# Side-chain changes in a minibinder against a sulfur carrier subunit

The target was the molybdopterin synthase sulfur carrier subunit from Acidobacteriota.

Target sequence: MITILIAGYLTEFTGGRAEIKLNGSPATVEEALSRLWGEHIGLRDRVLTEQGEVRPHVNIFVNGETVSRNQVLKTSLDGDGEICIMPAVSGGCVSKVQSSSF

Starting binder sequence: SLRELSRAAESALERLAAVFEREGLNPNHVEEGFVVFRPLVKFSAKGDRSAMAVVIGNIEEWLALNRLRYRGTAEVTAILDELSRTLEGLRPQ

Predicted starting complex, target first:
Amino acid sequence: MITILIAGYLTEFTGGRAEIKLNGSPATVEEALSRLWGEHIGLRDRVLTEQGEVRPHVNIFVNGETVSRNQVLKTSLDGDGEICIMPAVSGGCVSKVQSSSF
Amino acid sequence: SLRELSRAAESALERLAAVFEREGLNPNHVEEGFVVFRPLVKFSAKGDRSAMAVVIGNIEEWLALNRLRYRGTAEVTAILDELSRTLEGLRPQ
């Protein structure tokens, strides 16, 4: 079971879901994310460049550990795992918070 | 200790989830909390300062957003304050 963990503004592209469980057994991070893109239209463009590289402001953690940006997509998965996608947050920027009715 | 602070954060998030369920609040917002704290729970004592800063930044953004969203709900706000204090104990110098 591979679990995708989505942080920050990226949840706007997953219908507000921060935790997404993938069926099957993807062999690599890239394969897992390909399945994710198929379920959540528009998310790929926020995470990857047109060339298929991880954007400089996006961080991907595999089982809680960083992997170099150049190697993260090739990282092998052993059937179970967590892939966390976090955008870098601009320093001192909280002004885009929208007040919501409670 | 780091282990104590990580367990305190998990306990607070579990209590927050129980409040959200009881009060019928949006469960996505507490789910987001579990997600942004998740790397801290799994981090062994690492020297990866850049990764830690990204994680802390996302936690701070989540806290700020939900303090605003739930400013009228004292039980939620109290738990968010507790999480803020826990985060200060984990922040690198």
């Amino acid at each position: 079971m591979i679990t995708i963990l989505i942080a920050g503004y990226l949840t706007e592209f997953t219908g507000g879901r921060a935790e997404i469980k993938l069926n099957g057994s993807p062999a690599t991070v890239e394969e897992a994310l390909s399945r994710l893109w198929g379920e959540h239209i528009g998310l790929r463009d926020r995470v990857l460049t047109e060339q298929g590289e991880v954007r400089p402001h996006v961080n991907i953690f595999v089982n809680g550990e960083t992997v170099s940006r150049n190697q993260v997509l090739k990282t092998s998965l052993d059937g179970d795992g967590e892939i966390c996608i976090m955008p870098a947050v601009s320093g001192g920027c909280v002004s885009k918070v929208q007040s919501s009715s409670f | 200790s780091l282990r104590e602070l990580s367990r305190a954060a998990e306990s607070a998030l579990e209590r927050l989830a129980a409040v959200f369920e009881r009060e019928g609040l949006n469960p996505n917002h507490v789910e987001e909390g579990f997600v942004v704290f998740r790397p801290l729970v799994k981090f062994s004592a690492k020297g990866d300062r850049s990764a830690m800063a990204v994680v802390i930044g996302n936690i701070e953004e989540w806290l700020a957003l939900n303090r605003l969203r739930y400013r009228g709900t004292a039980e939620v706000t109290a738990i968010l304050d507790e999480l803020s204090r826990t985060l200060e104990g984990l922040r690198p110098q």

All structures and outcomes here were predicted rather than measured, so real binding may differ.

## Helices 2 and 3 near target Glu82 and Phe61

The first mutant put arginine in place of binder Lys42, which formed a salt bridge from helix 2 to target Glu82 and rested against target Gly64. It ranked about the same, so the starting sequence remained the working design. Arginine kept the bridge but lost the glycine contact, and binder Lys46 lost its bridge to target Glu65. Either positive side chain seemed able to pair with target Glu82.

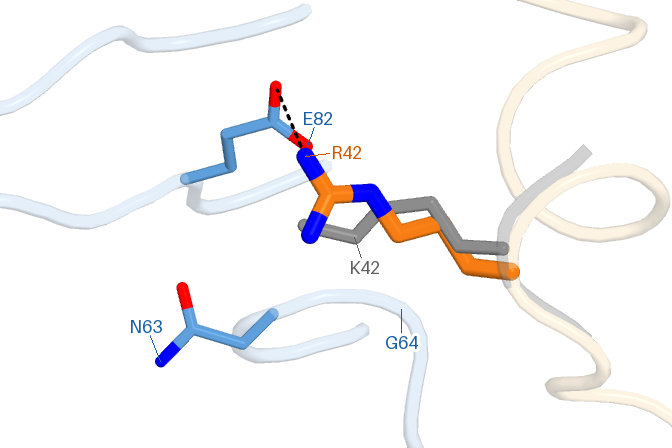
Arginine (orange) in place of binder Lys42 (gray), with target Asn63, Gly64 and Glu82 in blue. Dashes in these pictures mark polar contacts in a single prediction; a bond that most other predictions lack is treated as absent in the text.

On helix 3, alanine went in place of binder Val55, which lay against target Phe61. This was predicted to diminish binding sharply. No reliable pose emerged, but removing two methyl groups may have left too little nonpolar surface beside the aromatic ring.

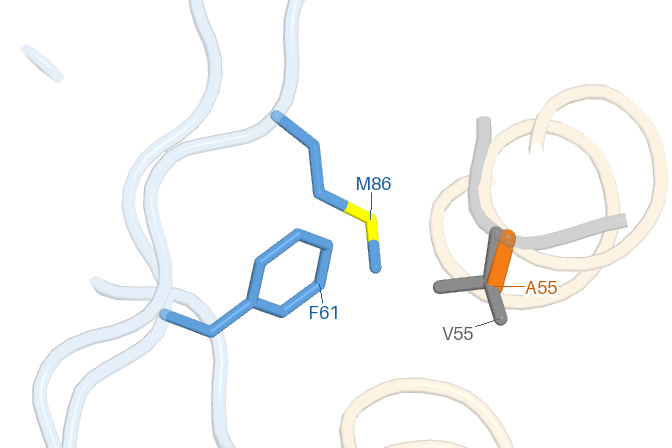
Alanine in place of binder Val55, overlaid on the earlier pose near target Phe61 and Met86.

Next came tyrosine in place of binder Arg38, a helix 2 residue that touched target Leu5 and formed a salt bridge with target Glu82. The mutant ranked far worse. Tyrosine contacted both and hydrogen-bonded to the glutamate, while binder Phe43 gained contact with target Glu65. A neutral hydrogen bond was probably a poor substitute for the charge pair.

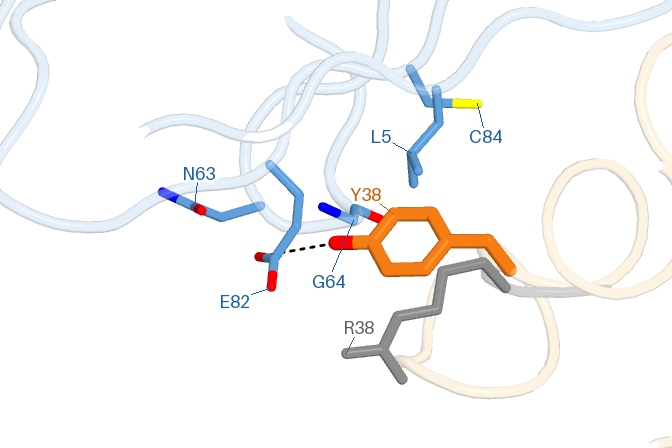
Tyrosine in place of binder Arg38, near target Leu5, Glu82 and Cys84.

Lysine in place of binder Arg71 altered a loop position with no consistent target contact. Predicted binding was essentially unchanged, and arginine stayed. Lysine kept the charge and likewise found no steady partner.

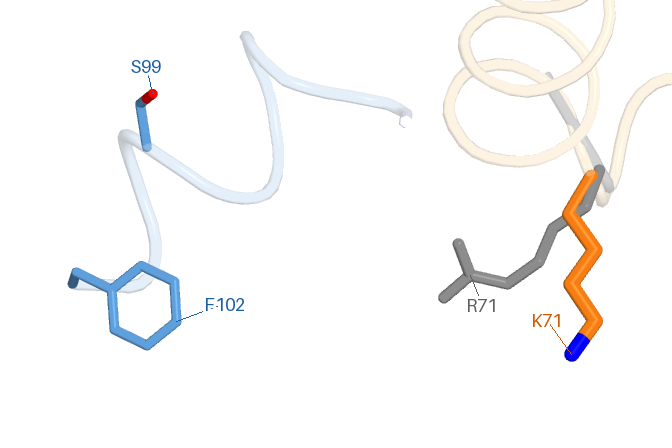
Lysine in place of binder Arg71, with target Ser99 and Phe102.

One mutant combined histidine in place of binder Asp48, a loop residue hydrogen-bonded to target Thr66, with leucine in place of binder Gly57, which grazed target Val89 from helix 3. The pair was predicted to destabilize the complex greatly. Histidine lost the hydrogen bond, although leucine reached target Ala88 and binder Arg38 and Glu61 added packing against target Glu82 and Ser90, respectively. The lost bond may have outweighed these gains, but neither change was tested alone.

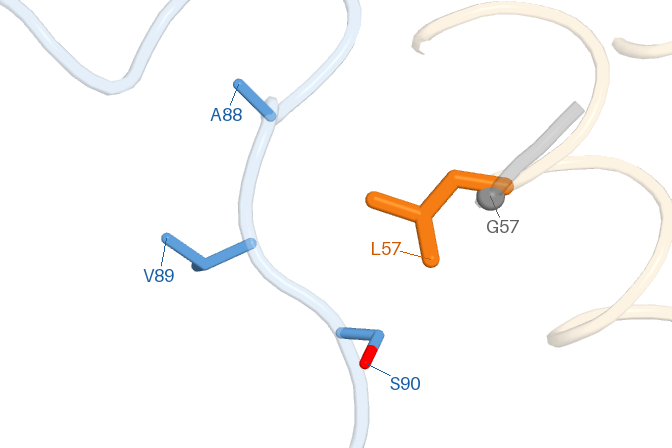
Leucine in place of binder Gly57, beside target Ala88, Val89 and Ser90.

## Around target Met86 and the Ala18 edge

Isoleucine in place of binder Val36, which lightly brushed target Ala7 and Met86 from helix 2, came with glutamine in place of binder Met52, a helix 3 residue without a steady target partner. This mutant ranked better and became the working design. Isoleucine packed against target Met86, while glutamine stayed off the interface. Binder Val54 took over contact with target Phe61 from binder Val55, and binder Pro39 eased away from target Met86. Isoleucine's extra carbon plausibly improved the fit, though glutamine may have contributed indirectly.

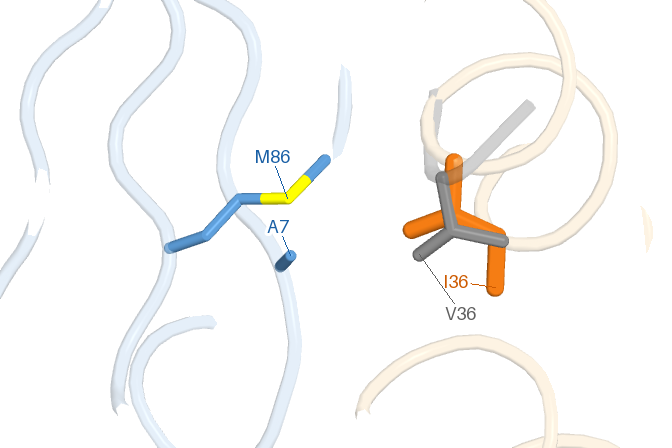
Isoleucine in place of binder Val36, near target Ala7 and Met86.

The next mutant had leucine in place of binder Lys42, the partner of target Glu82, and alanine in place of binder Asn58. That helix 3 asparagine lay against target Met86 and hydrogen-bonded to the backbone of target Pro87. Together the changes were predicted to diminish binding severely. Leucine touched target Gly64, and alanine only skimmed target Met86 and Val89. Losing two polar interactions probably cost more than a new bond from binder Glu32 to the target Gly8 backbone returned.

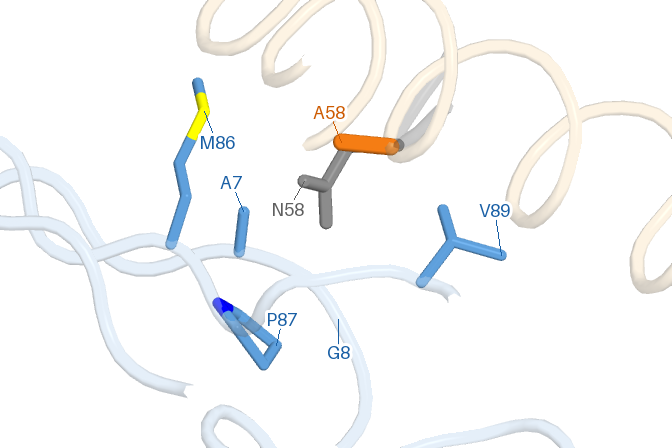
Alanine in place of binder Asn58, near target Met86, Pro87 and Val89.

Helix 2 then received tryptophan in place of binder Glu31 and phenylalanine in place of binder Val35. The glutamate had formed a salt bridge with target Arg17 and hydrogen bonds to the backbone of target Ala18 and Glu19, while the valine sat against target Leu5 and Ala18. The combination ranked far worse and could not be placed with confidence. Loss of the carboxylate, crowding by two large rings, or both could have been responsible.

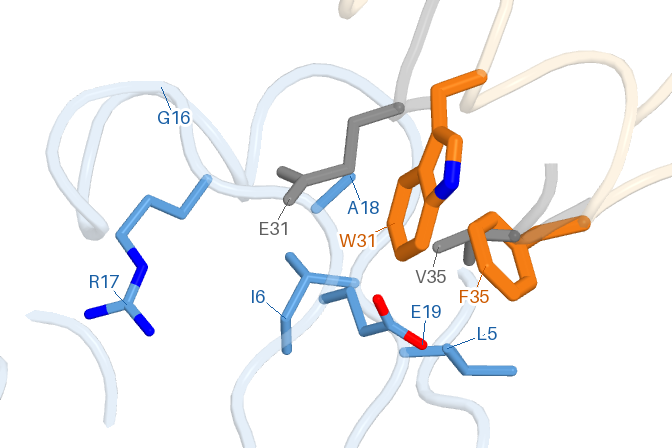
Tryptophan and phenylalanine in place of binder Glu31 and Val35, near target Leu5, Arg17, Ala18 and Glu19.

Tyrosine in place of binder Asn58 changed only the residue that met target Met86 and the target Pro87 backbone. It was predicted to destabilize the complex strongly. There was no dependable pose to inspect, but the ring may have been too large for a site occupied by a short amide.

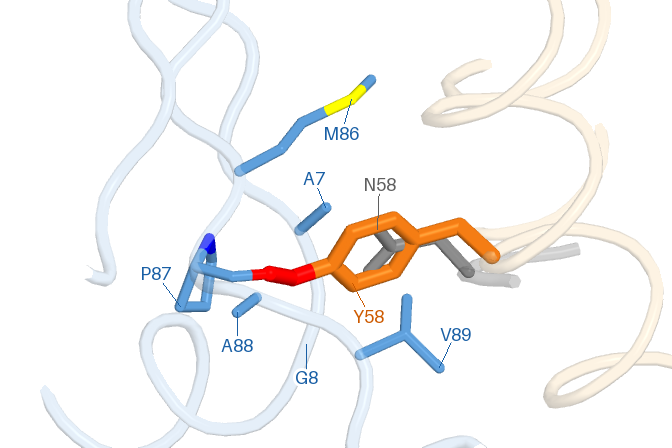
Tyrosine in place of binder Asn58, near target Ala7, Gly8, Met86 and Pro87.

On helix 4, serine went in place of binder Thr77, which had no lasting target contact. The ranking hardly moved, and threonine was retained. Serine also lay away from the target, where a missing methyl group presumably mattered little.

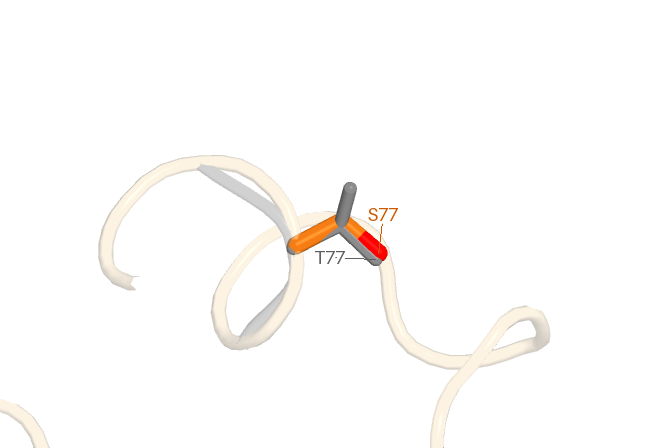
Serine in place of binder Thr77, with the old binder overlaid on the new pose and no target residue close enough to draw.

Alanine in place of binder Ile36 shortened a side chain resting on target Met86. This ranked far below the working design. Alanine scarcely reached the methionine, although binder Pro39 regained contact with it. The result suggested that position 36 needed nonpolar bulk.

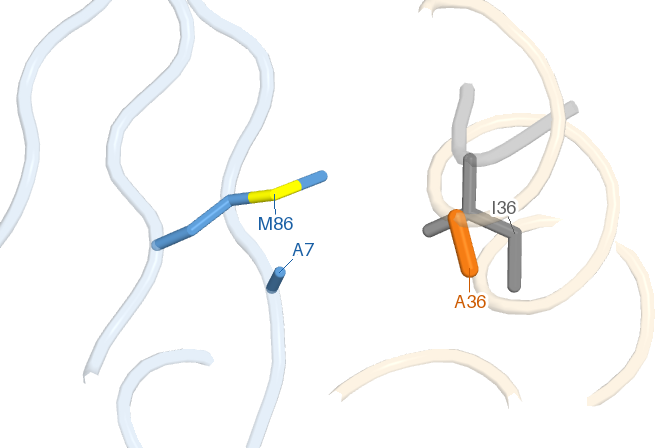
Alanine in place of binder Ile36, near target Ala7 and Met86.

Glutamate in place of binder Pro27, a helix 2 residue without steady target contact, was paired with alanine in place of binder Val55, by now against target Met86. The mutant was predicted to diminish binding greatly. Alanine still touched the methionine, and the new glutamate found no partner. Binder Asn28 lost its backbone bond to target Gly16, and binder Glu31 lost its bridge to target Arg17 and backbone bond to target Glu19. Replacing proline may have disturbed that end of the helix, but the alanine had already been costly alone in the starting design.

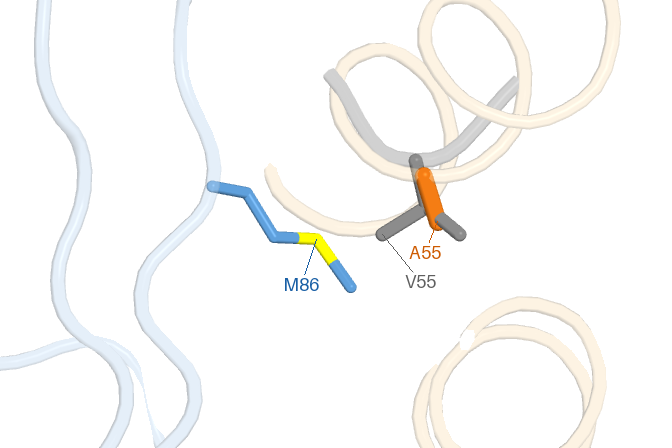
Alanine in place of binder Val55, beside target Met86.

## The target's strand face and flanking loops

Glutamine went in place of binder Pro39, which made only glancing contact with target Cys84 and Met86 from helix 2. This was predicted to boost binding substantially and was carried into the working design. Glutamine packed against target Leu5, Cys84 and Met86 and hydrogen-bonded to target Glu82. Its methylenes probably suited the nonpolar patch while its amide reached the adjacent acid, and removing a proline may also have relaxed the helix.

Contacts shifted along that helix too. Binder Asn28 moved its backbone bond from target Gly16 to Gly15, and binder Glu32 bonded to the target Gly8 backbone. Binder Glu31 settled against target Arg17 and away from the like charge of target Glu19, while binder Ile36 stopped packing against target Met86.

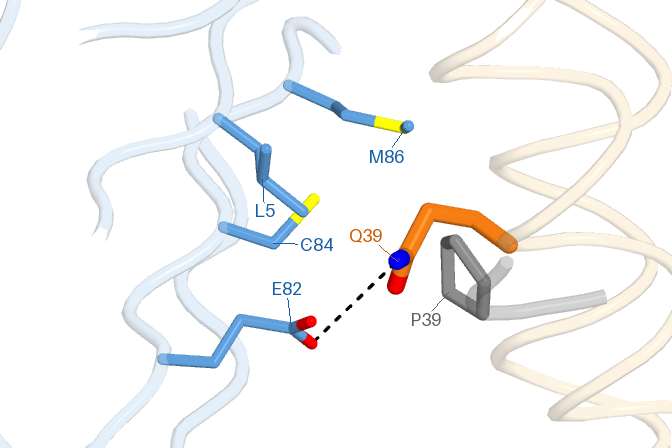
Glutamine in place of binder Pro39, with target Leu5, Glu82, Cys84 and Met86.

Phenylalanine in place of binder Asn58, which now touched target Met86 and Pro87 and retained its backbone bond, came with proline in place of binder Leu65, off the interface on helix 3. The mutant ranked far worse. The ring contacted target Ala7, Gly8, Met86 and Pro87 but made no hydrogen bond, and proline had no steady target contact. Binder Glu31, Gln39 and Val54 lost packing against target Arg17, Leu5 and Met86, respectively. The ring may have shifted the interface, or proline may have distorted the helix.

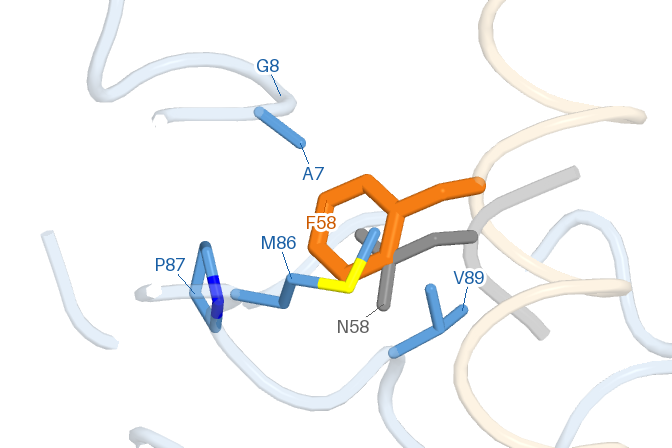
Phenylalanine in place of binder Asn58, near target Ala7, Gly8, Met86 and Pro87.

Alanine in place of binder Leu65 altered that same noncontacting position by itself. The complex was predicted to be about as stable, and leucine stayed. Alanine made no steady contact either, so leucine's bulk seemed dispensable, though that did not show whether proline was tolerable.

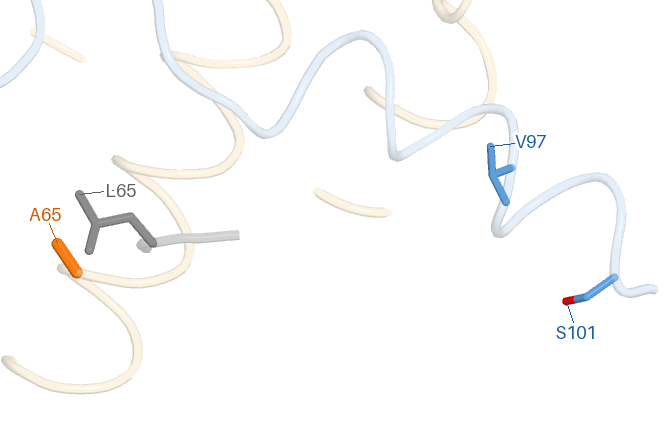
Alanine in place of binder Leu65, with target Val97 and Ser101.

Another mutant placed isoleucine in place of binder Glu31, which engaged target Arg17, Ala18 and Glu19, and glutamine in place of binder Asn58, which engaged target Met86 and Pro87. It ranked worse. Glutamine preserved the asparagine's contacts, adding packing against target Ala7 and a bond to the target Gly8 backbone. Isoleucine merely brushed target Ala18, making the lost glutamate network the likelier cause, though the changes were not separated.

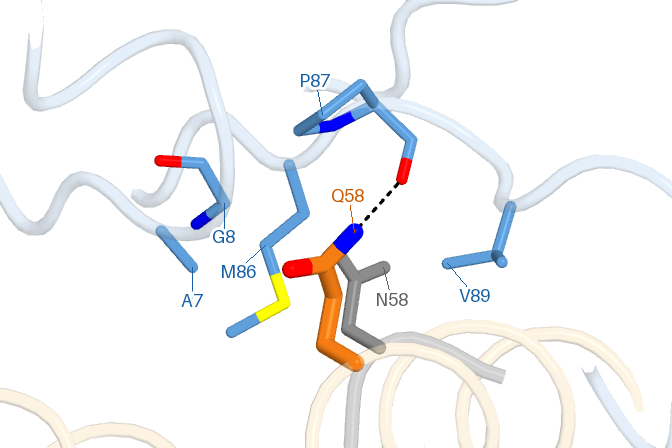
Glutamine in place of binder Asn58, near target Ala7, Gly8, Met86 and Pro87.

Glutamate in place of binder Lys46 was combined with serine in place of binder Leu68. The helix 2 lysine had touched target Gly64, bonded to its backbone and formed a salt bridge with target Glu65, whereas the helix 3 leucine had no regular target contact. The pair was predicted to destabilize the complex severely, and no trustworthy pose resulted. Repulsion between the glutamates was a plausible cause, though serine could also have weakened the binder's own packing.

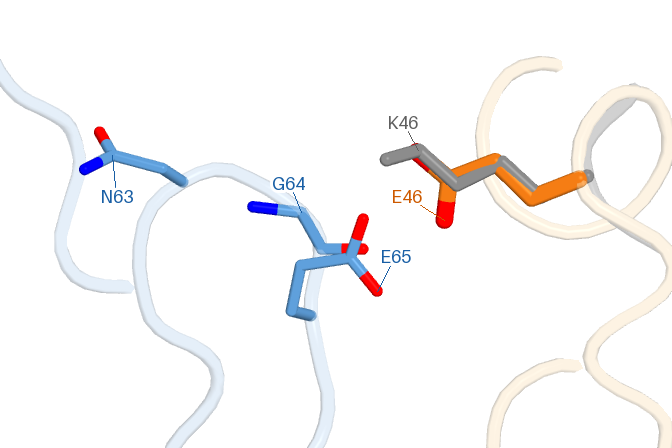
Glutamate in place of binder Lys46, overlaid on the earlier pose near target Asn63, Gly64 and Glu65.

## The whole interface

The best design carried isoleucine in place of binder Val36, glutamine in place of Pro39 and glutamine in place of Met52. It ranked far better than the start, and its interface was predicted with confidence.

Final binder sequence: SLRELSRAAESALERLAAVFEREGLNPNHVEEGFVIFRQLVKFSAKGDRSAQAVVIGNIEEWLALNRLRYRGTAEVTAILDELSRTLEGLRPQ

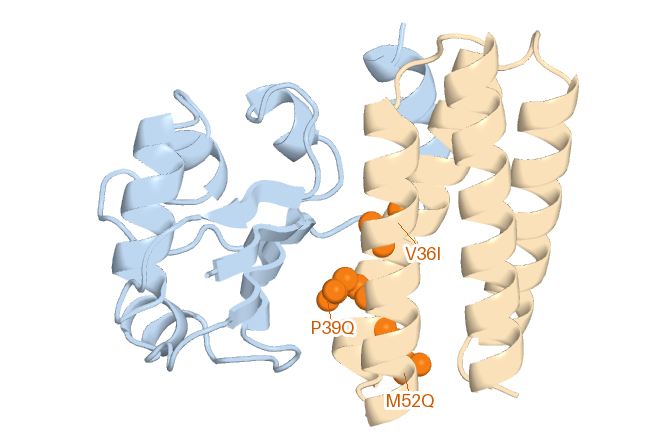
The final complex, with the target pale blue, the binder pale orange and side chains that differ from the start as orange spheres.

The predictions favored a nonpolar center over target Leu5, Phe61 and Met86, supplied by binder Val35, Phe43, Ala51, Val54 and Val55. The clearest single gain was glutamine at binder position 39, covering that surface while bonding to target Glu82. Around the center, the favored binder had an acid at 31 for target Arg17 and the neighboring backbone, positive side chains at 38, 42 and 46 near target Glu82 and Glu65, aspartate at 48 for target Thr66, and a small amide at 58 for the target Pro87 backbone. Support for positions 31, 35, 46 and 48 came only from contacts and paired changes, and 43, 51 and 54 were never varied.

The predictions argued against shrinking binder position 36 or 55 to alanine, putting aromatic rings at 38 or 58, and trading salt bridges or hydrogen bonds for extra packing.